How does an antibody grip a small surface that is part charged and part greasy? The target here, a UPF0033 domain-containing protein from Thermosynechococcus, mixes acidic and basic side chains with nonpolar ones across helix, strand and loop. Covering the nonpolar groups can pay, but any charge stripped of water needs a new partner.

The target sequence: METLDLRGTPCPLNFVRTKLRLQQLPPQQPLEVWLDAGEPIEQVPDSLRMAGYEVLRIEPRQDYFALQVQRPA

The starting binder, an antibody Fv: VH: QVQLQQPGAELVKPGASVKLSCKASGYIFTRFYMHWVKQRPGRGLEWIGRIYPGNGKTAYNEKFKSKATLQVDKPSSTAYMQLSSLTSEDSAVYYCARLTLTYTFVLDYWGQGTTLTVSS VL: QAVVTQESALTTSPGETVTLTCRSSTGPSRAGFSMNWVQEKPDHLFTGLIGGTSDKLPGVPARFSGSLIGDKAALTITGGQTEDEAIYFCALRTFVAQVFGGGTKLTVL

The predicted pose of the binder on its target:
């Protein structure tokens, strides 16, 4: 599973970079994105779902969050 | 198995401060946001604020910024809310509630609430 | 500031289908993910039911469903039971906050 580290990246740049990377992947191939607590984890998953992407899970890590997201079929 | 344990009641005098507790068990305390909610009869539910125990960062409803202070004690897995300068308007039931971090972001588990009575 | 409006009370009978509604002053939820439902039973027993307008939490009975109907979020109980008598709150979730409705008291007679 490909990983994109966006810790330290503010909104909305983290959302834009996630979308750009997802557009380079086949449909239904998951991307794991690392996001900070606060605005990143609170906003990016919603923004991705609004844009039509599939948010598969959010896994809390010790000091960040791992978001799994993919393009729909 | 997830439990949020709150004291049932607190009685305090106007002008005083009180510190309400919420002890979490059955999950990793530092990995889930904790929210606080006020309930008065006929007034429904009011969101007070939230804290992320992993880093101690808070956000508050503007109405409560000068009233409430949220804190955590990581070793005891306990969240606290301090209410200051108490008046009769502060008499209410106060809940702690855990936020899921699934994509739905719902308050899934709630404490049974602490009934705060502010009486002269 | 958003205002969330619910029916104050509804009455149903066992076996009947009932729909509770919830409207936000900011208009319909275009995201489809911002309206949550919680249940309050006697002695301040709160549990989450529905997140993201339509996604049921684990352990929620199959008779509960959430949807968007026109400009309202809806909680539908198909074949209601006497233990469903409770107060149901909807909440508009913003990025960091919750905005609760006034709650709907459901009576099952």
């Amino acid at each position: 599973m490909e990983t994109l580290d966006l810790r330290g990246t503010p909104c909305p740049l983290n959302f834009v970079r996630t979308k750009l990377r997802l557009q380079q992947l086949p449909p239904q191939q998951p991307l794991e994105v690392w996001l900070d607590a606060g605005e990143p984890i609170e906003q990016v998953p919603d923004s991705l779902r609004m844009a039509g992407y599939e948010v598969l899970r959010i896994e809390p890590r010790q000091d960040y969050f791992a978001l799994q997201v993919q393009r729909p079929a | 198995q997830v439990q949020l344990q709150q004291p049932g009641a607190e009685l305090v005098k106007p002008g005083a401060s009180v510190k309400l507790s919420c002890k979490a068990s059955g999950y990793i305390f530092t990995r889930f946001y904790m929210h606080w909610v006020k309930q008065r009869p006929g007034r429904g539910l009011e969101w007070i604020g939230r804290i992320y125990p992993g880093n101690g960062k808070t956000a508050y409803n503007e109405k409560f910024k000068s009233k409430a202070t949220l804190q955590v004690d990581k070793p005891s897995s306990t969240a606290y809310m301090q209410l200051s300068s108490l008046t009769s308007e502060d008499s209410a039931v106060y809940y702690c509630a855990r936020l899921t971090l699934t994509y739905t972001f719902v308050l899934d588990y709630w404490g049974q609430g602490t009934t705060l009575t502010v009486s002269s | 500031q958003a205002v969330v409006t619910q029916e104050s009370a509804l009455t149903t009978s066992p076996g009947e289908t009932v729909t509770l509604t919830c409207r936000s002053s900011t208009g319909p939820s275009r995201a489809g993910f911002s309206m949550n439902w919680v249940q309050e039973k006697p002695d301040h027993l709160f549990t989450g039911l529905i997140g993201g307008t339509s996604d049921k939490l684990p352990g929620v009975p199959a008779r509960f469903s959430g949807s968007l109907i026109g400009d309202k979020a809806a909680l539908t109980i198909t074949g209601g039971q006497t233990e469903d008598e409770a107060i149901y709150f909807c909440a508009l979730r913003t990025f960091v906050a919750q905005v609760f409705g006034g709650g709907t008291k459901l009576t099952v007679l």

All structures and binding changes described here are computed, and none has been checked by experiment. HC and LC mark the antibody's heavy and light chains, and residues with neither label belong to the target. Numbering runs sequentially along each chain instead of following an antibody scheme. Each mutant is compared with the template, the best design up to that point. The starting template has no reliably modelled position on the target, so its residues have no known contacts.

We begin with HC Arg31→Ser + LC Ala97→Ser, which puts small polar side chains in CDR-H1 and CDR-L3. The mutant ranks lower. Its placement is just as uncertain, and neither mutation can be singled out.

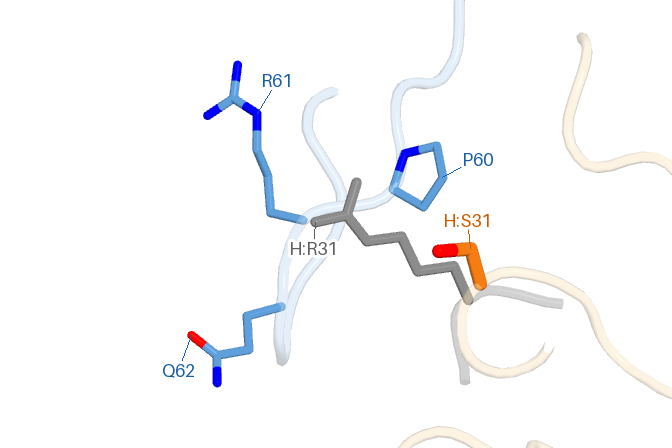
HC Arg31→Ser near target Pro60, Arg61 and Gln62, with the old side chain in gray, the new one in orange and the target in blue. Here and below, any dashes link polar atoms that lie close in one sampled model; the text counts only contacts that most of the models share.

HC Arg31→Asp, made alone, reverses the charge in CDR-H1. This is predicted to weaken binding, and there is no dependable structure to say why.

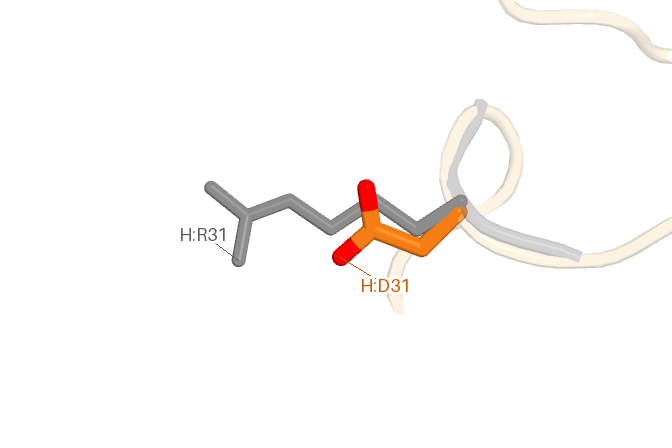
HC Arg31→Asp, with the old binder laid onto the new pose and no target residue in range.

HC Arg31→Asp + LC Phe33→Trp pairs that reversal with a larger ring in CDR-L1. Predicted affinity falls. The complex remains unresolved, and the tryptophan's own effect is unknown.

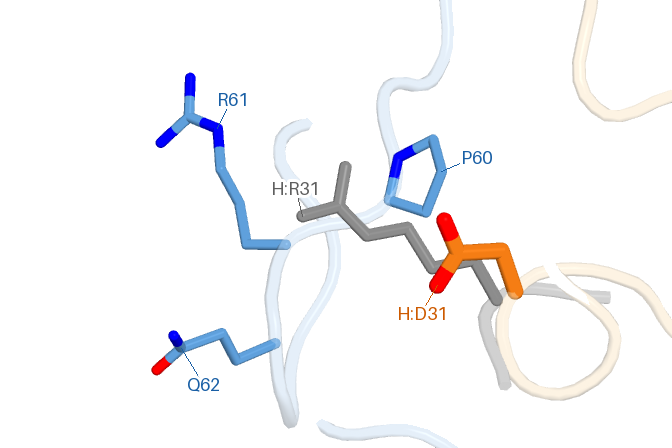
HC Arg31→Asp beside target Pro60, Arg61 and Gln62.

HC Thr102→Ser + LC Arg93→Thr removes a methyl group from CDR-H3 and a positive charge from CDR-L3. The result is expected to be a weaker binder, with no trustworthy contacts to explain it.

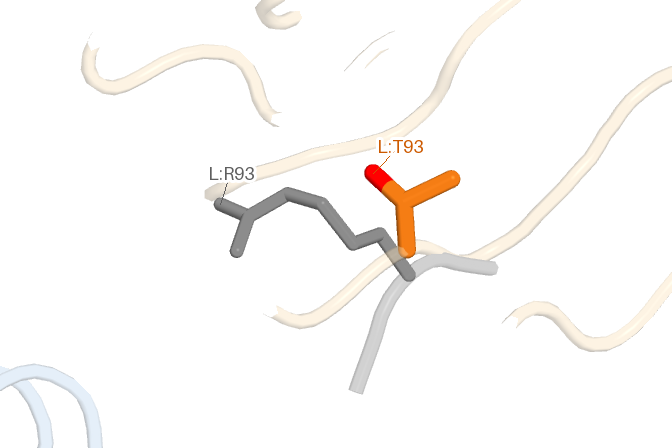
LC Arg93→Thr, with the old binder superposed on the new pose and no target residue nearby.

LC Phe33→Glu + LC Asp55→Trp trades a ring for an acid in CDR-L1 and an acid for a ring in CDR-L2. It ranks lower, and the antibody still finds no definite position.

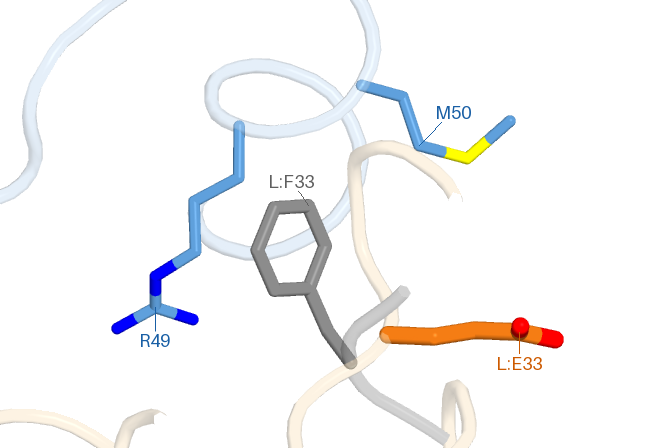
LC Phe33→Glu near target Arg49 and Met50.

HC Phe105→Ala cuts a CDR-H3 ring down to a methyl group. Predicted affinity drops. Lost nonpolar surface could be responsible, but the modelled complex is too uncertain to tell.

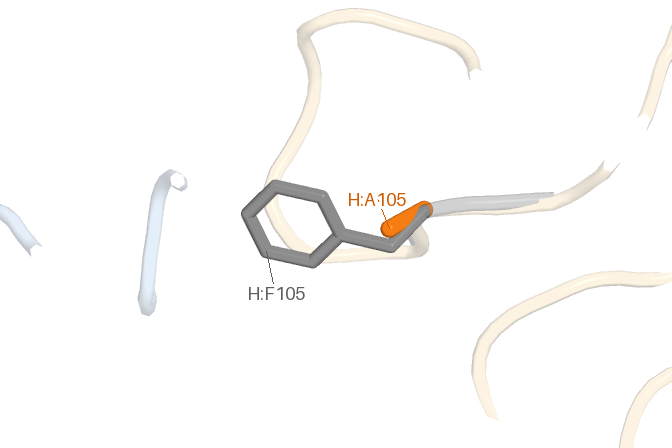
HC Phe105→Ala, with the old binder overlaid on the new pose and no target residue close enough to draw.

HC Leu101→Tyr + HC Phe105→Leu adds an aromatic ring at one CDR-H3 position and removes one from another. The pair is predicted to weaken binding and yields no convincing arrangement. None of the mutations so far is kept.

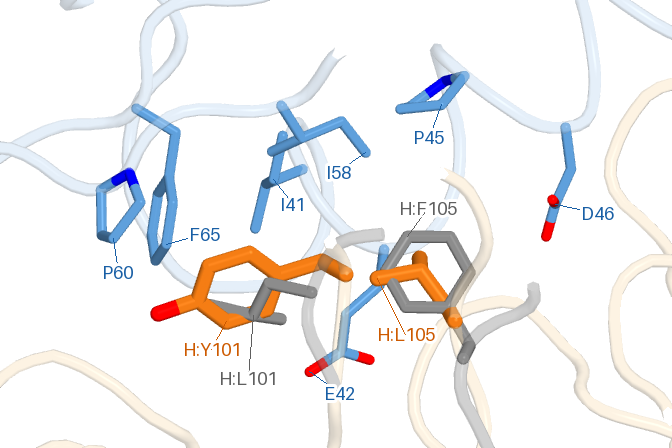
HC Leu101→Tyr + HC Phe105→Leu among target Ile41, Glu42, Pro45, Asp46, Ile58, Pro60 and Phe65.

HC Arg31→Ile replaces the CDR-H1 arginine with a branched hydrocarbon. The mutant ranks about level, so the template stays. It does offer a readable contact, with the isoleucine resting on Pro60, which hints that nonpolar bulk can substitute for arginine here.

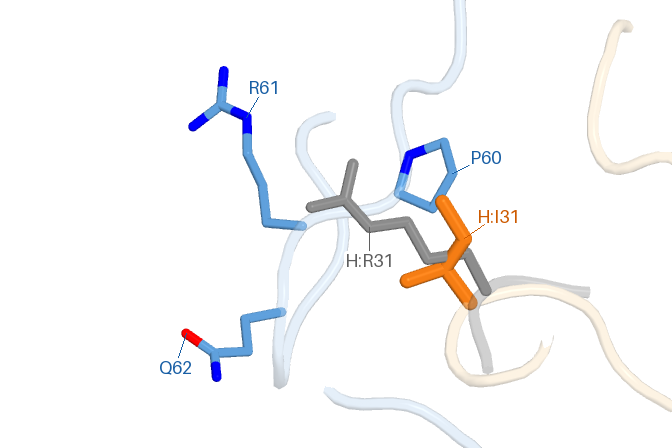
HC Arg31→Ile beside target Pro60, Arg61 and Gln62.

HC Gly54→Asn + HC Leu101→Phe gives CDR-H2 an amide and CDR-H3 a phenyl ring, at positions with no established contacts. This is expected to be a stronger binder, and it becomes the template. HC Phe101 lies against Ile58 and Phe65, while HC Asn54 only grazes Gln62 and Asp63. A flat ring plausibly suits those nonpolar strand residues, though this mutant cannot divide the credit. The earlier tyrosine at HC 101 differs by just a hydroxyl, but it came with the loss of HC Phe105, so that comparison is clouded.

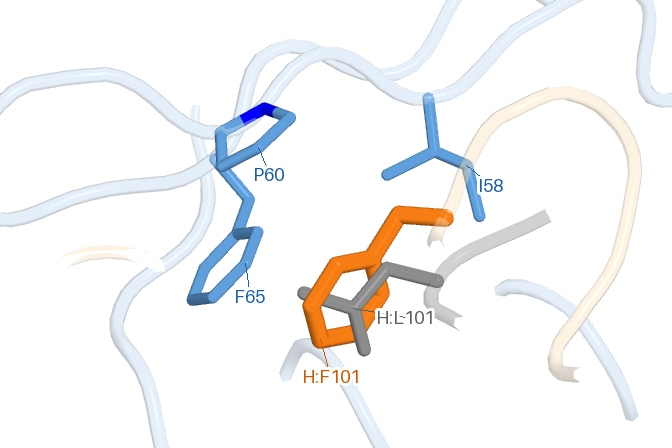
HC Leu101→Phe with target Ile58, Pro60 and Phe65.

HC Arg31→Asp is now made in this template, where the arginine leans on Pro60 and Arg61. Predicted affinity falls sharply, and the complex loses its definition. Charge alone would suggest that an acid should suit Arg61. The likelier reading is that arginine's long hydrocarbon stem matters more, since it can cover the proline. That fits isoleucine holding level and the serine and aspartate mutants ranking lower.

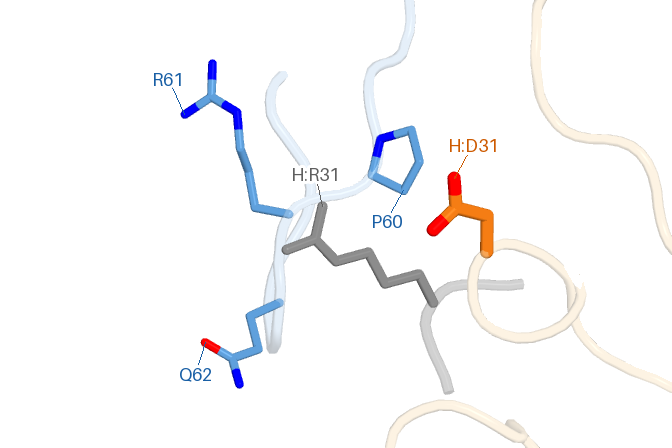
HC Arg31→Asp next to target Pro60, Arg61 and Gln62.

LC Arg30→Gln neutralizes a CDR-L1 residue that makes no lasting contact with the target. Predicted binding is essentially unchanged, and the mutation is not kept. The glutamine also stays clear of the target, which probably explains the indifference. Elsewhere, HC Asn54 picks up a hydrogen bond to the backbone of Gln62.

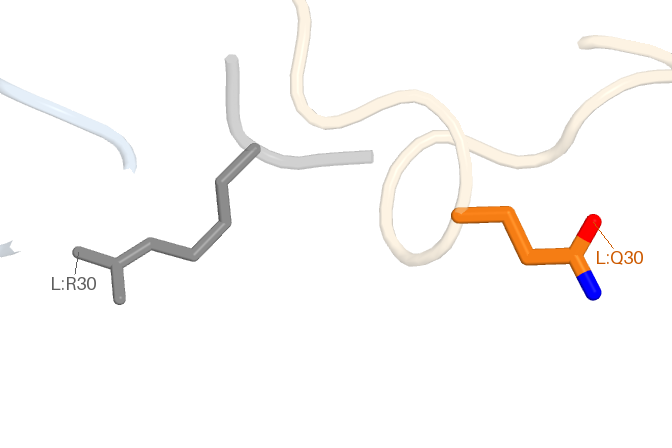
LC Arg30→Gln, with the old binder laid onto the new pose and no target residue within reach.

HC Phe101→Leu + HC Thr102→Ser changes the ring that sits on Ile58 and Phe65, along with a neighbor that brushes Arg57 and Ile58. The mutant ranks far lower and no longer docks reliably. HC Asn54 is still present, so it is not enough to hold this mutant in place. Losing the ring is the likelier cause, although the serine may contribute.

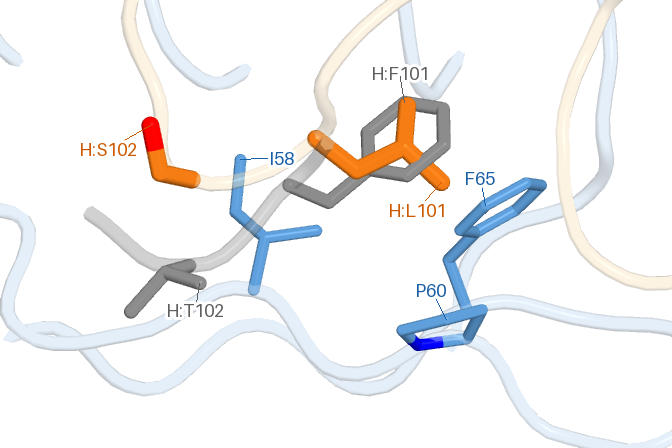
HC Phe101→Leu + HC Thr102→Ser near target Ile58, Pro60 and Phe65.

HC Tyr52→Ser shrinks a CDR-H2 residue that presses against Ala37 and Phe65. This is predicted to weaken binding greatly, and no clear binding position survives. Serine keeps a hydroxyl but has neither the reach nor the flat face of tyrosine, so the ring's packing appears to be what counts.

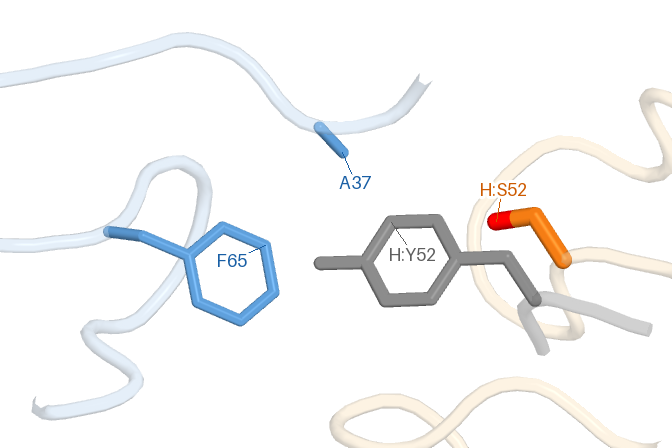
HC Tyr52→Ser with target Ala37 and Phe65.

HC Thr102→Asn + LC Ser29→Ala alters the residue that skims Arg57 and Ile58, plus a CDR-L1 serine with no steady partner on the target. Predicted affinity rises, and both mutations join the template. HC Asn102 forms a backbone-to-backbone hydrogen bond with Ile58, while LC Ala29 remains out of contact. Asparagine lacks threonine's branch next to the main chain, which may let the loop settle against the target strand. That makes it the more plausible contributor, but the two are not tested separately.

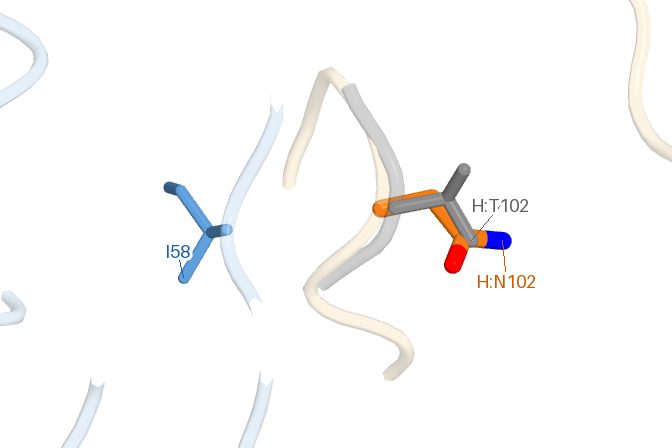
HC Thr102→Asn beside target Ile58.

HC Phe101→Met replaces a ring that now touches Ile41, Ile58, Pro60 and Phe65. The mutant is expected to be a much weaker binder, and its placement becomes uncertain. This single change isolates the importance of the phenylalanine. Methionine is nonpolar and leucine is too, so greasiness alone seems insufficient. The patch probably needs a broad, rigid surface.

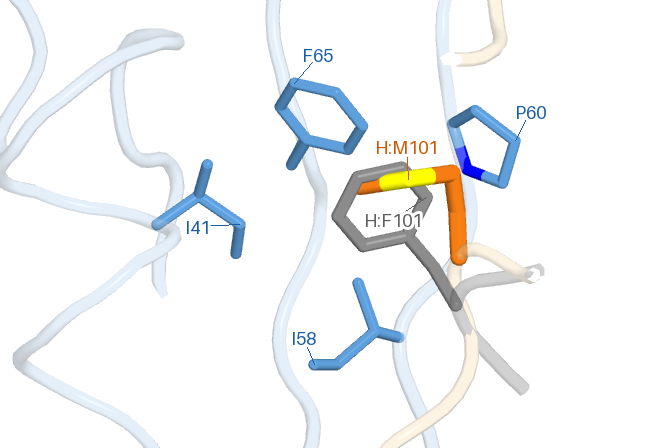
HC Phe101→Met among target Ile41, Ile58, Pro60 and Phe65.

LC Phe95→Ser swaps a CDR-L3 ring lying against Gln43 for a small hydroxyl side chain. It is predicted to strengthen binding substantially and becomes the template. The serine hydrogen-bonds to Glu42, and CDR-H3 adjusts as well. HC Phe105 shifts its packing from Ile58 to Glu42. HC Asn102 packs against Ile58 and now bonds to its backbone through the side chain, replacing the main-chain link. The old ring faced a polar stretch of helix, where a hydrogen-bond donor probably fits better, and removing its bulk may also let the loops seat differently.

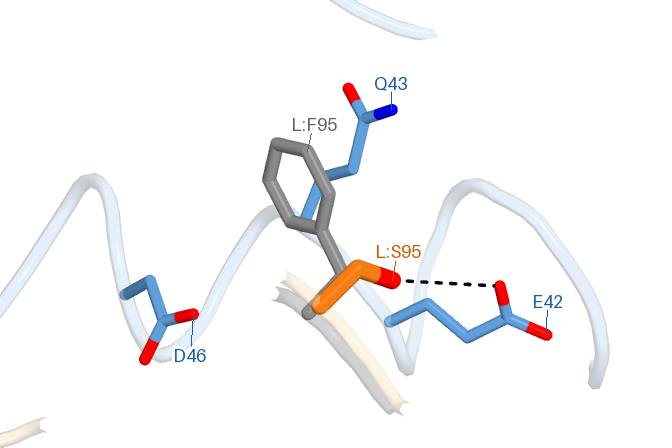
LC Phe95→Ser with target Glu42, Gln43 and Asp46.

HC Tyr33→Val + HC Arg50→Asn changes two other partners of Glu42. The tyrosine packs against it and hydrogen-bonds to both it and the backbone of Gly38, while the arginine forms a salt bridge with it. Predicted affinity falls steeply, and the modelled interface is no longer dependable. Valine has no hydroxyl, and asparagine is short and neutral, so the glutamate likely loses much of its support. How the cost splits between the two is unknown.

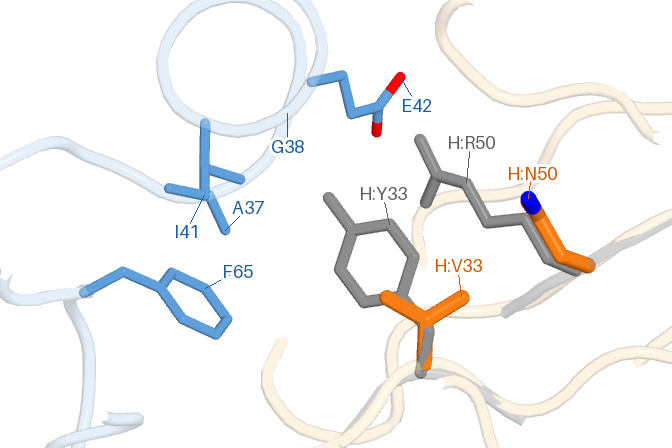
HC Tyr33→Val + HC Arg50→Asn, with the mutant laid onto the template's pose near target Ala37, Gly38, Ile41, Glu42 and Phe65.

The best design overall carries HC Gly54→Asn + HC Leu101→Phe + HC Thr102→Asn + LC Ser29→Ala + LC Phe95→Ser. It ranks far higher than the starting antibody, and its interface is modelled with confidence.

Its sequence: VH: QVQLQQPGAELVKPGASVKLSCKASGYIFTRFYMHWVKQRPGRGLEWIGRIYPNNGKTAYNEKFKSKATLQVDKPSSTAYMQLSSLTSEDSAVYYCARLTFNYTFVLDYWGQGTTLTVSS VL: QAVVTQESALTTSPGETVTLTCRSSTGPARAGFSMNWVQEKPDHLFTGLIGGTSDKLPGVPARFSGSLIGDKAALTITGGQTEDEAIYFCALRTSVAQVFGGGTKLTVL

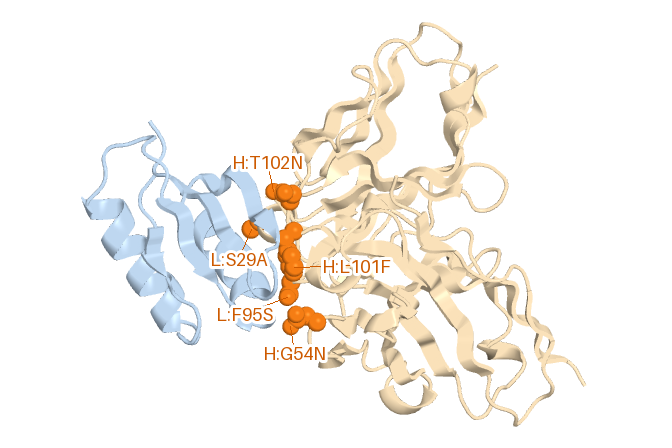
The whole final complex, with the target in pale blue, the binder in pale orange and the side chains that differ from the start as orange spheres.

So what does this target want? The predictions favor aromatic rings over its nonpolar patch: phenylalanine at HC 101 against Ile41, Ile58 and Phe65, and tyrosine at HC 52 against Ala37 and Phe65. Pro60 is covered by HC Phe32 and HC Arg31, and the latter position seems to need a side chain with some hydrocarbon bulk.

Around Glu42, the predictions favor hydrogen-bond donors and a counter-charge, supplied by HC Tyr33, HC Arg50 and a small serine at LC 95. The asparagines at HC 54 and HC 102 reach the backbone of Gln62 and Ile58, though neither is tested alone. Further along the helix, HC Phe105 covers Pro45, LC Phe33 lies on Arg49 and Met50, and LC Arg93 pairs with Asp46 despite sitting near the like charge of Arg49. Those three are mutated only in the unresolved starting complex, so their roles are less certain.

The predictions argue against an acid at HC 31, leucine or methionine at HC 101, shrinking HC 52 to serine, a bulky ring at LC 95, and stripping Glu42 of its tyrosine and arginine partners together.